Antibody Fv mutants against a PqqD family protein

The surface this antibody Fv covers on its target, a PqqD family protein from Bacteroidaceae, is largely hydrophobic and runs from β-strands across a loop to a short helical turn. All structures and binding outcomes here are computed predictions, and none comes from an assay.

Target sequence: MKIKNGFTLHQIGDEHIIMHNGTGNVDFSNIISLNPTATRLWQHVEGTDFNTDTLTDFLTENYEVDAKTAKRDAEQLIKNWLEAGIIE

Starting design: VH: QVQLVQSGAEVKKPGASVKVSCKASGYNFLISAINWMRQAPGQGLEWMGWIFHPLDQATYADKFQGRVTFTLDTSISTAYMELSRLRSDDTAVYYCARLNYRWQAFDYWGQGTLVTVSS VL: DVVMTQSPLSLPVTLGQPASISCRSSQSLLSDNGKNLLHWYLQKPGQSPQLLIYLASKRESGVPDRFSGSGSGTDFTLKISRVEAEDVGVYYCMQSLQNRATFGQGTKLEIK

Co-folded model of the target and the binder:
């Protein structure tokens, strides 16, 4: 899996959002807010090919979470990003 | 609770300008797209455009291009609409509204600001 | 510009009877992701507009289930199964393609 071209992370105050920055008009339908954990995961995989294990390993290495919980959270995150159309 | 509170009614003469404020609370204003609409007495709703802080971008309906300016003061969570060279047919209630990104619909509206333009 | 056309513009209804409002667009409102970018608002007397139906058929929180929206592409309908006194006001459809909104002319619903 990889992040589709044109999607970038923006910090706005205390929040982080993903939006498509193609030349021309903004597409509001693709704007997504990320919590702090999702922000770090995005930064970890941006510009790379990744899978569920990539995210799971990052979570277990950087947070006090067991592997089963980390995998479930990673799977949910990937599902959300697929449904939002930001990864392929 | 999301709330949009607009400035009070204004009476202006033709040729003047008006600046309407819209103060947001109960959500993260900084990532908000604020849309502006107006409604002349006894008439329907008319979209004027939007302002979007994260890209410092505004878009205006063709009818208002060159006469309307949208601005933000992010320190007080307030959006502004300024309409210049007022005419009597600019008499209307002006509304701000928040865009819901997933629906692309306006889910919260300000209470409206009556602007009367008369000689 | 996308032109939105509502009918009827005036809708007198007997309490407890159904009502139906049509909205047509000059072009398809079906987005690339399969959502119809068509929304319905109610403006009650003396109030700001309020969202009733979004994405053609989805009810906003707090909207009674007697309201329903249907349609796709260019033809859309708002239905009220049994009109109540609190339903009086002006109903607007709105399209939101390409981050530019257009409203229909409005349908004034009155109790006769």
């Amino acid at each position: 899996m990889k992040i589709k071209n044109g999607f970038t992370l923006h910090q706005i105050g205390d929040e982080h959002i993903i939006m498509h920055n193609g030349t021309g008009n903004v597409d509001f339908s693709n704007i997504i807010s990320l919590n702090p954990t999702a922000t770090r995961l995005w930064q970890h995989v941006e510009g790379t090919d990744f899978n569920t294990d990539t995210l799971t390993d990052f979570l277990t290495e950087n947070y006090e979470v067991d592997a089963k919980t980390a995998k479930r959270d990673a799977e949910q995150l990937i599902k959300n990003w697929l449904e939002a159309g930001i990864i392929e | 609770q999301v709330q949009l509170v607009q400035s009070g009614a204004e009476v202006k003469k033709p040729g003047a300008s008006v600046k309407v404020s819209c103060k947001a609370s109960g959500y993260n204003f900084l990532i908000s797209a604020i849309n502006w609409m107006r409604q002349a007495p006894g008439q329907g709703l008319e979209w004027m455009g939007w302002i979007f802080h994260p890209l410092d971008q505004a878009t205006y309906a063709d009818k208002f291009q060159g006469r309307v300016t949208f601005t933000l003061d992010t320190s007080i969570s307030t959006a502004y609409m300024e309409l210049s060279r007022l005419r009597s047919d600019d008499t209307a209630v002006y509304y701000c509204a928040r865009l819901n990104y997933r629906w692309q619909a306006f889910d919260y509206w300000g209470q409206g600001t009556l602007v009367t333009v008369s000689s | 510009d996308v032109v939105m056309t509502q009918s009827p513009l005036s809708l007198p209804v007997t309490l407890g009877q159904p009502a139906s409002i049509s909205c047509r667009s000059s072009q398809s409102l079906l987005s690339d992701n399969g959502k119809n970018l068509l929304h319905w608002y109610l403006q009650k007397p003396g109030q700001s507009p309020q969202l009733l139906i979004y994405l053609a058929s989805k009810r906003e929180s707090g909207v009674p289930d007697r309201f329903s929206g249907s349609g796709s592409g260019t033809d859309f309908t708002l239905k009220i199964s049994r009109v109540e006194a609190e339903d009086v006001g002006v109903y607007y459809c709105m399209q939101s393609l390409q981050n530019r909104a257009t409203f229909g002319q409005g349908t004034k619903l009155e109790i006769k």

Numbering is sequential along each chain. Binder residues are marked VH or VL, and unmarked residues belong to the target.

1. VL Asn99, in CDR-L3, hydrogen-bonds to the Val26 backbone and rests against Phe28. Would VL N99D change how well the starting design binds? Yes, predicted binding is weaker, so the mutation is set aside. No reliable pose emerges, though a negative charge near Asp27 may be costly in these surroundings.

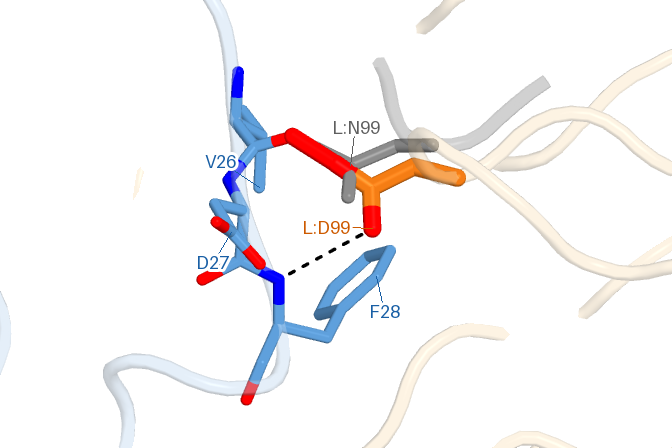
VL N99D is shown with the old side chain in gray, the new one in orange, and target Val26, Asp27 and Phe28 in blue. Only one of the repeated predictions is pictured each time, with dashes for its possible hydrogen bonds; a bond that most other predictions lack is treated as absent in the text.

2. VH Asn28, in CDR-H1, touches Glu15 and hydrogen-bonds to it. Does VH N28P make the binder stickier? Yes, it is predicted to be far stickier and becomes the best design so far. Proline loses the hydrogen bond but stays against Glu15, which VH Ile31 now reaches too. Its ring may hold the loop in a shape that fits the target.

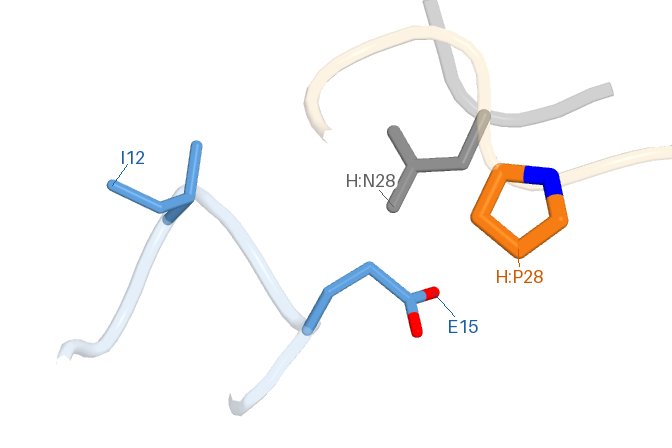
VH N28P is shown with target Ile12 and Glu15.

3. VH Pro54, in CDR-H2, sits against Ile12, Ile17 and Met19, while VH Arg102, in CDR-H3, hydrogen-bonds to the backbone of Ser29 and Ile31. Is it correct that VH P54I + R102Y outperforms the best design so far? No, it is predicted to underperform badly, with no dependable pose. Crowding at the strands or loss of arginine's hydrogen bonds could be responsible.

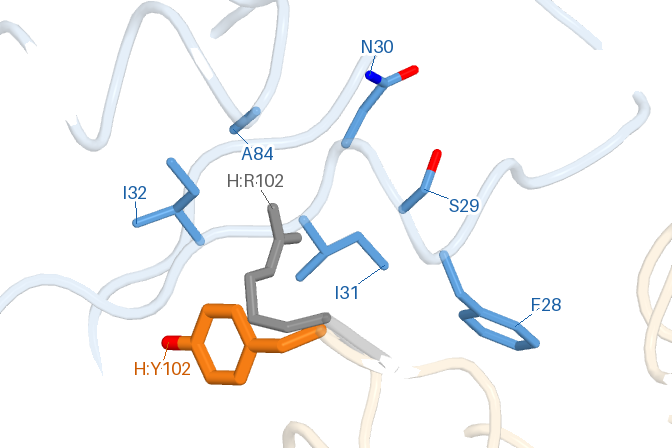
VH R102Y is laid onto the earlier design's pose, near target Ser29, Asn30, Ile31 and Ala84.

4. VH Pro28 lies against Glu15. Would VH P28S leave the Fv binding any differently? Yes, it is expected to bind much more weakly, so proline stays. The mutant cannot be placed with confidence, perhaps because serine, like asparagine, leaves the loop more flexible.

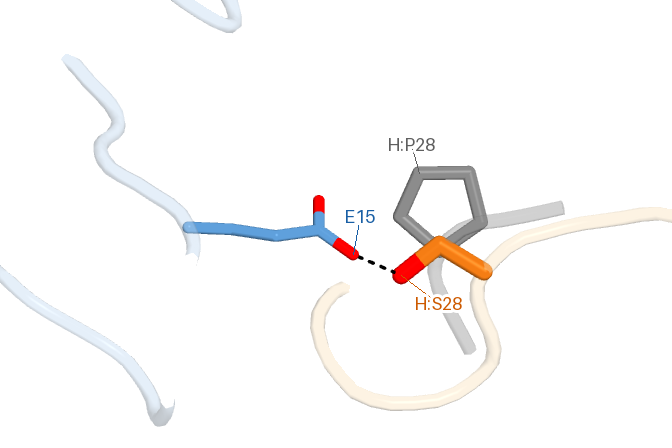
VH P28S is shown beside target Glu15.

5. VH Tyr101, in CDR-H3, contacts Phe28 and Ile31, while VL Asn33, in CDR-L1, has no consistent contact. Does VH Y101R + VL N33K make a stickier binder? Yes, predicted binding improves, and both mutations are carried forward. Arginine keeps tyrosine's contacts and adds a hydrogen bond to the Ile31 backbone. Lysine touches Ala84 and hydrogen-bonds to its backbone and to Ser29, while VH Phe52 loses touch with Met19. These long side chains probably help by reaching new hydrogen-bond partners, but neither can be credited alone.

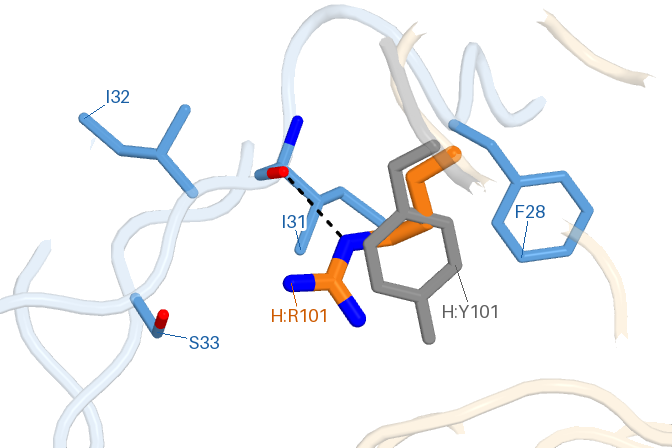
VH Y101R is shown with target Phe28, Ile31, Ile32 and Ser33.

6. VH Arg101 now lies along Phe28 and Ile31, bonding to the latter's backbone. Is it true that VH R101V beats the best design so far? No, its computed binding is far poorer. Valine keeps only the Phe28 contact, although VL Lys33 settles against Ser29. Valine seems too short to reach Ile31, as tyrosine and arginine do.

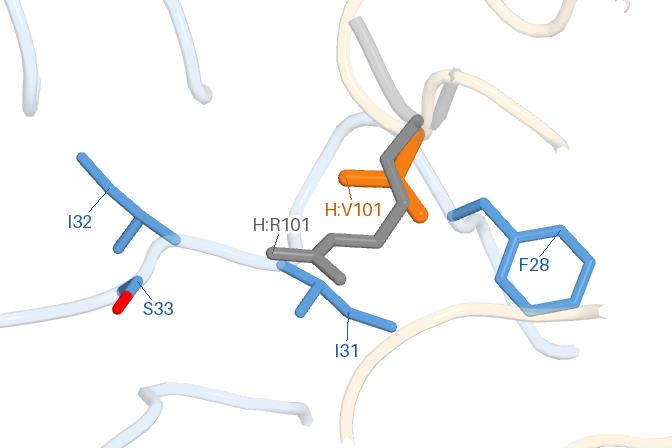
VH R101V is shown with target Phe28, Ile31, Ile32 and Ser33.

7. VH Leu30, in CDR-H1, only grazes Ile12 and Gly13. Would VH L30W alter binding? Yes, modelled binding is much weaker. Tryptophan meets Ile12 and Glu15, but VH Ile31 loses Ile12 and VL Lys33 no longer nestles against Ala84. The bulky ring may gain its contacts by displacing better ones.

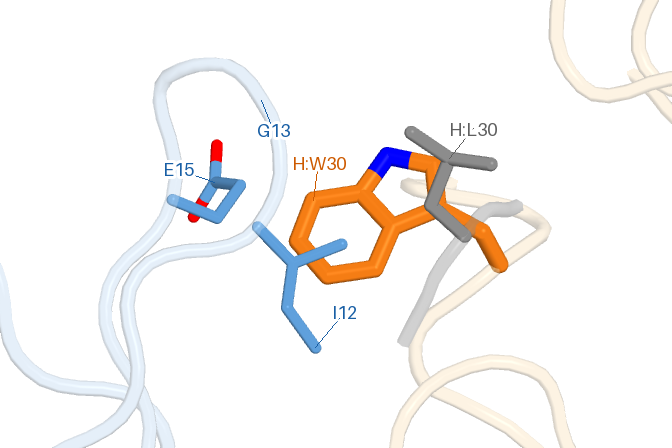
VH L30W is shown with target Ile12, Gly13 and Glu15.

8. VH Pro54 covers Ile12, Ile17 and Met19, and neighboring VH Leu55 touches Met19 and Val26. Does VH P54W + L55T make the Fv stickier? No, it is predicted to be far less sticky, and its pose is uncertain. Tryptophan may overfill proline's space, or threonine may cover too little hydrophobic surface.

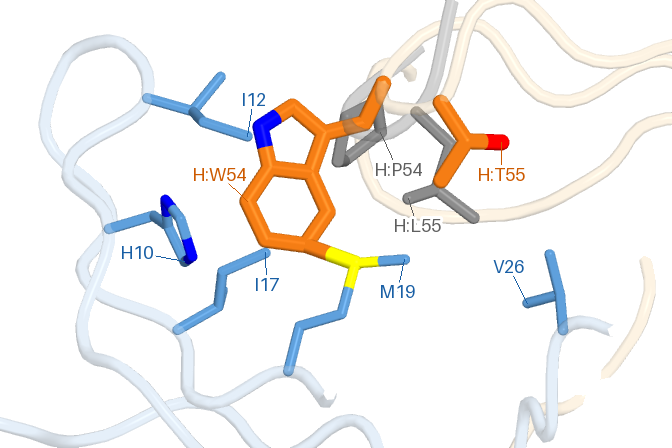
VH P54W + L55T is shown with target Ile12, Ile17, Met19 and Val26.

9. VH Leu30 skims Ile12 and Gly13, while VH Leu99, in CDR-H3, presses against Phe28. Is it correct that VH L30F + L99V outperforms the best design so far? No, it falls far short in predicted binding. With no trustworthy pose, bulk at VH position 30 and a shorter reach toward Phe28 are only possible causes.

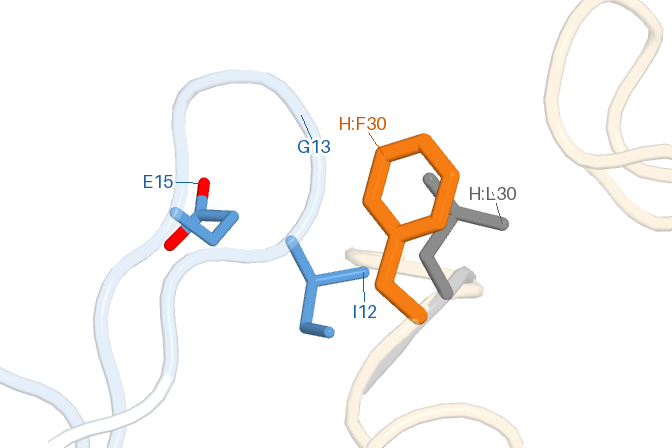
VH L30F is shown with target Ile12, Gly13 and Glu15.

10. VL Asn99 still bonds to the Val26 backbone and touches Phe28. Would VL N99Q make a difference? No, expected binding is essentially unchanged, and asparagine is retained. Glutamine lies against Val26 and Phe28 without the hydrogen bond, so added packing may offset that loss.

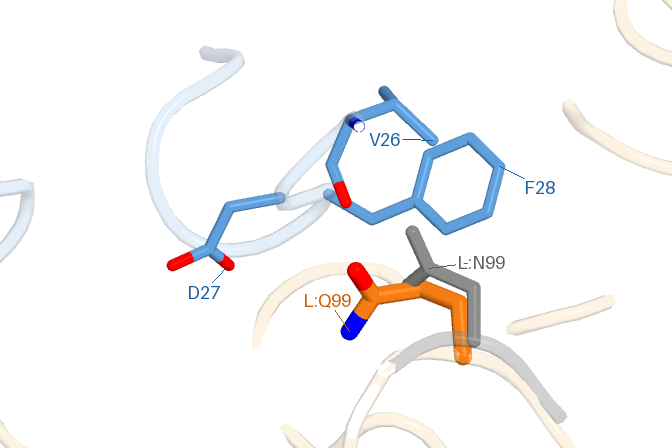
VL N99Q is shown with target Val26, Asp27 and Phe28.

11. VH Pro54 meets Ile12, Ile17 and Met19, and VL Asn99 meets Val26 and Phe28. Does VH P54I + VL N99Y give a stickier binder? No, it is computed to be much less sticky, with no reliable pose. Every mutant lacking VH Pro54 fares badly, which suggests that its compact ring matters, but each carries a second mutation.

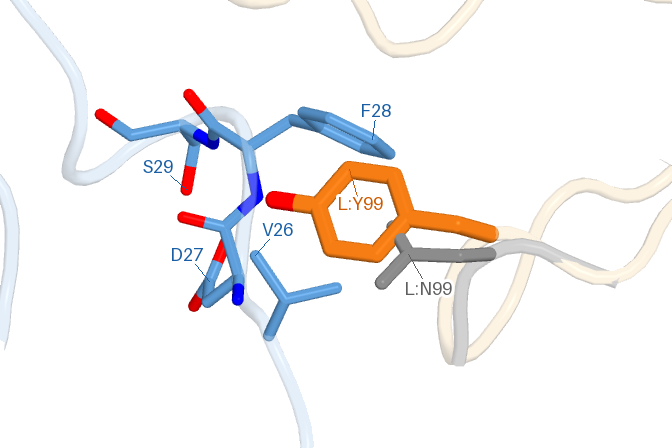
VL N99Y is laid onto the earlier design's pose, near target Val26, Asp27, Phe28 and Ser29.

12. VH Leu55 rests on Met19 and Val26. Is it fair to say that VH L55K outperforms the best design so far? No, predicted performance is on par, and leucine stays. Lysine keeps Met19, gives up Val26 and hydrogen-bonds to the backbone of His20 and Gly22, while VL Lys33 gains packing against Ser29. The gains plausibly balance the lost hydrophobic contact.

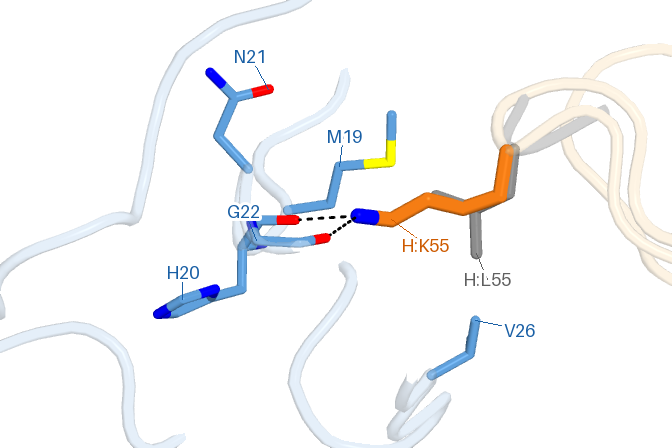
VH L55K is shown with target Met19, His20, Gly22 and Val26.

13. VH Ile31, in CDR-H1, contacts Ile12, Glu15 and Ile17. Would VH I31L change binding? Yes, predicted binding is far weaker. Leucine reaches the same residues, but VH Pro28 parts from Glu15. The different branching may shift the loop, though the contacts hardly explain so large a drop.

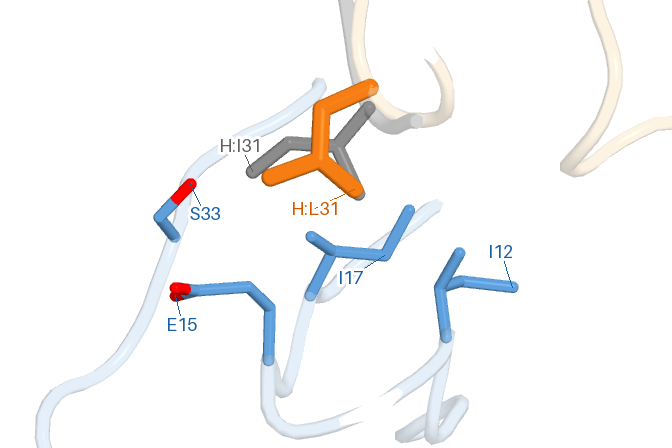
VH I31L is shown with target Ile12, Glu15, Ile17 and Ser33.

14. VH Phe52, in CDR-H2, leans on Phe28 and Ile31. Does VH F52W make the binder stickier? No, it is modelled as far less sticky. Tryptophan adds Ile17, Met19 and Val26 to those contacts and VL Lys33 packs against Ser29, but VH Leu55 loses Val26. The larger ring may crowd its neighbors, so touching more need not mean fitting better.

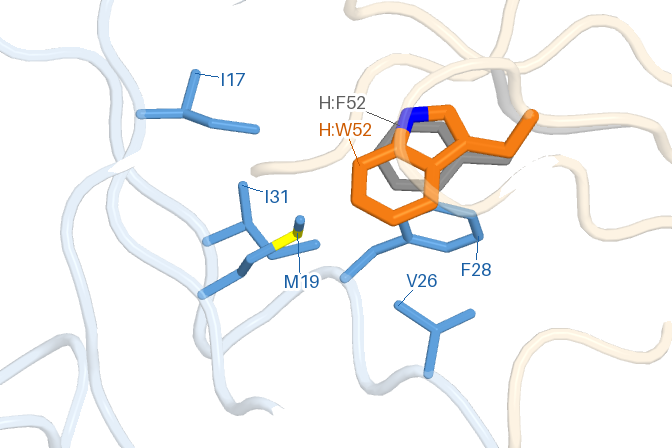
VH F52W is shown with target Ile17, Met19, Val26, Phe28 and Ile31.

15. VL Asn99 retains its Val26 hydrogen bond and Phe28 contact. Is it correct that VL N99D outperforms the best design so far? Yes, it is predicted to bind better and is carried forward. Aspartate keeps the hydrogen bond and lies against Asn25, Val26 and Phe28. VL Gln98 now reaches Asn25, and VH Arg101 forms a backbone-to-backbone hydrogen bond with Ser29. The same mutation hurts the starting design, so context matters: perhaps the positive charges acquired since then offset the acid.

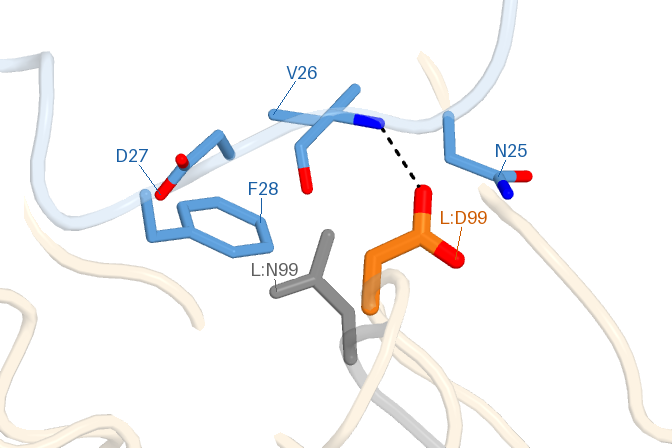
VL N99D is shown with target Asn25, Val26, Asp27 and Phe28.

16. VL Gln98, in CDR-L3, rests against Asn25. Would VL Q98S leave binding any different? No, predicted binding is about the same, and glutamine stays. Serine only brushes Asn25, and VL Asp99 loses Phe28. New hydrogen bonds, from the VL Asp99 backbone to Asn25 and from VH Gln104 to the Phe28 backbone, may compensate.

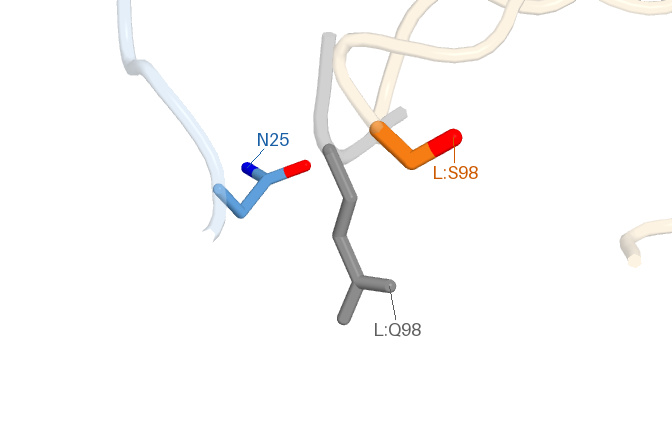
VL Q98S is shown beside target Asn25.

The best design overall is mutant 15, which carries VH N28P + VH Y101R + VL N33K + VL N99D. It is predicted to bind far better than the starting design, and its interface is modelled with confidence.

Final design: VH: QVQLVQSGAEVKKPGASVKVSCKASGYPFLISAINWMRQAPGQGLEWMGWIFHPLDQATYADKFQGRVTFTLDTSISTAYMELSRLRSDDTAVYYCARLNRRWQAFDYWGQGTLVTVSS VL: DVVMTQSPLSLPVTLGQPASISCRSSQSLLSDKGKNLLHWYLQKPGQSPQLLIYLASKRESGVPDRFSGSGSGTDFTLKISRVEAEDVGVYYCMQSLQDRATFGQGTKLEIK

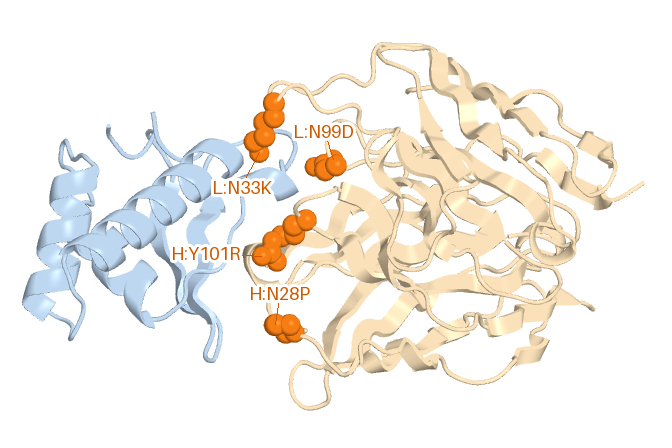
The final complex is shown with the target in pale blue, the binder in pale orange, and side chains that differ from the start as orange spheres.

The predictions favor a binder that surrounds Phe28 with nonpolar surface, supplied by VH Ala33, VH Trp50, VH Phe52 and VH Leu99. Over the strands, they favor rigid or β-branched residues: VH Pro28 beside Glu15, and VH Ile31 and probably VH Pro54 on Ile12 and Ile17. They also favor long hydrogen-bond donors toward Ser29, Ile31 and Ala84, supplied together by VH Arg101 and VL Lys33. With those and VH Pro28 present, aspartate is preferred at VL position 99, beside the Val26 backbone.

VH position 55 tolerates lysine, and VL position 98 tolerates serine. On VH, the predictions argue against serine or asparagine at 28, leucine at 31, valine at 101, and tryptophan at 30 or 52, even where the larger ring touches more of the target.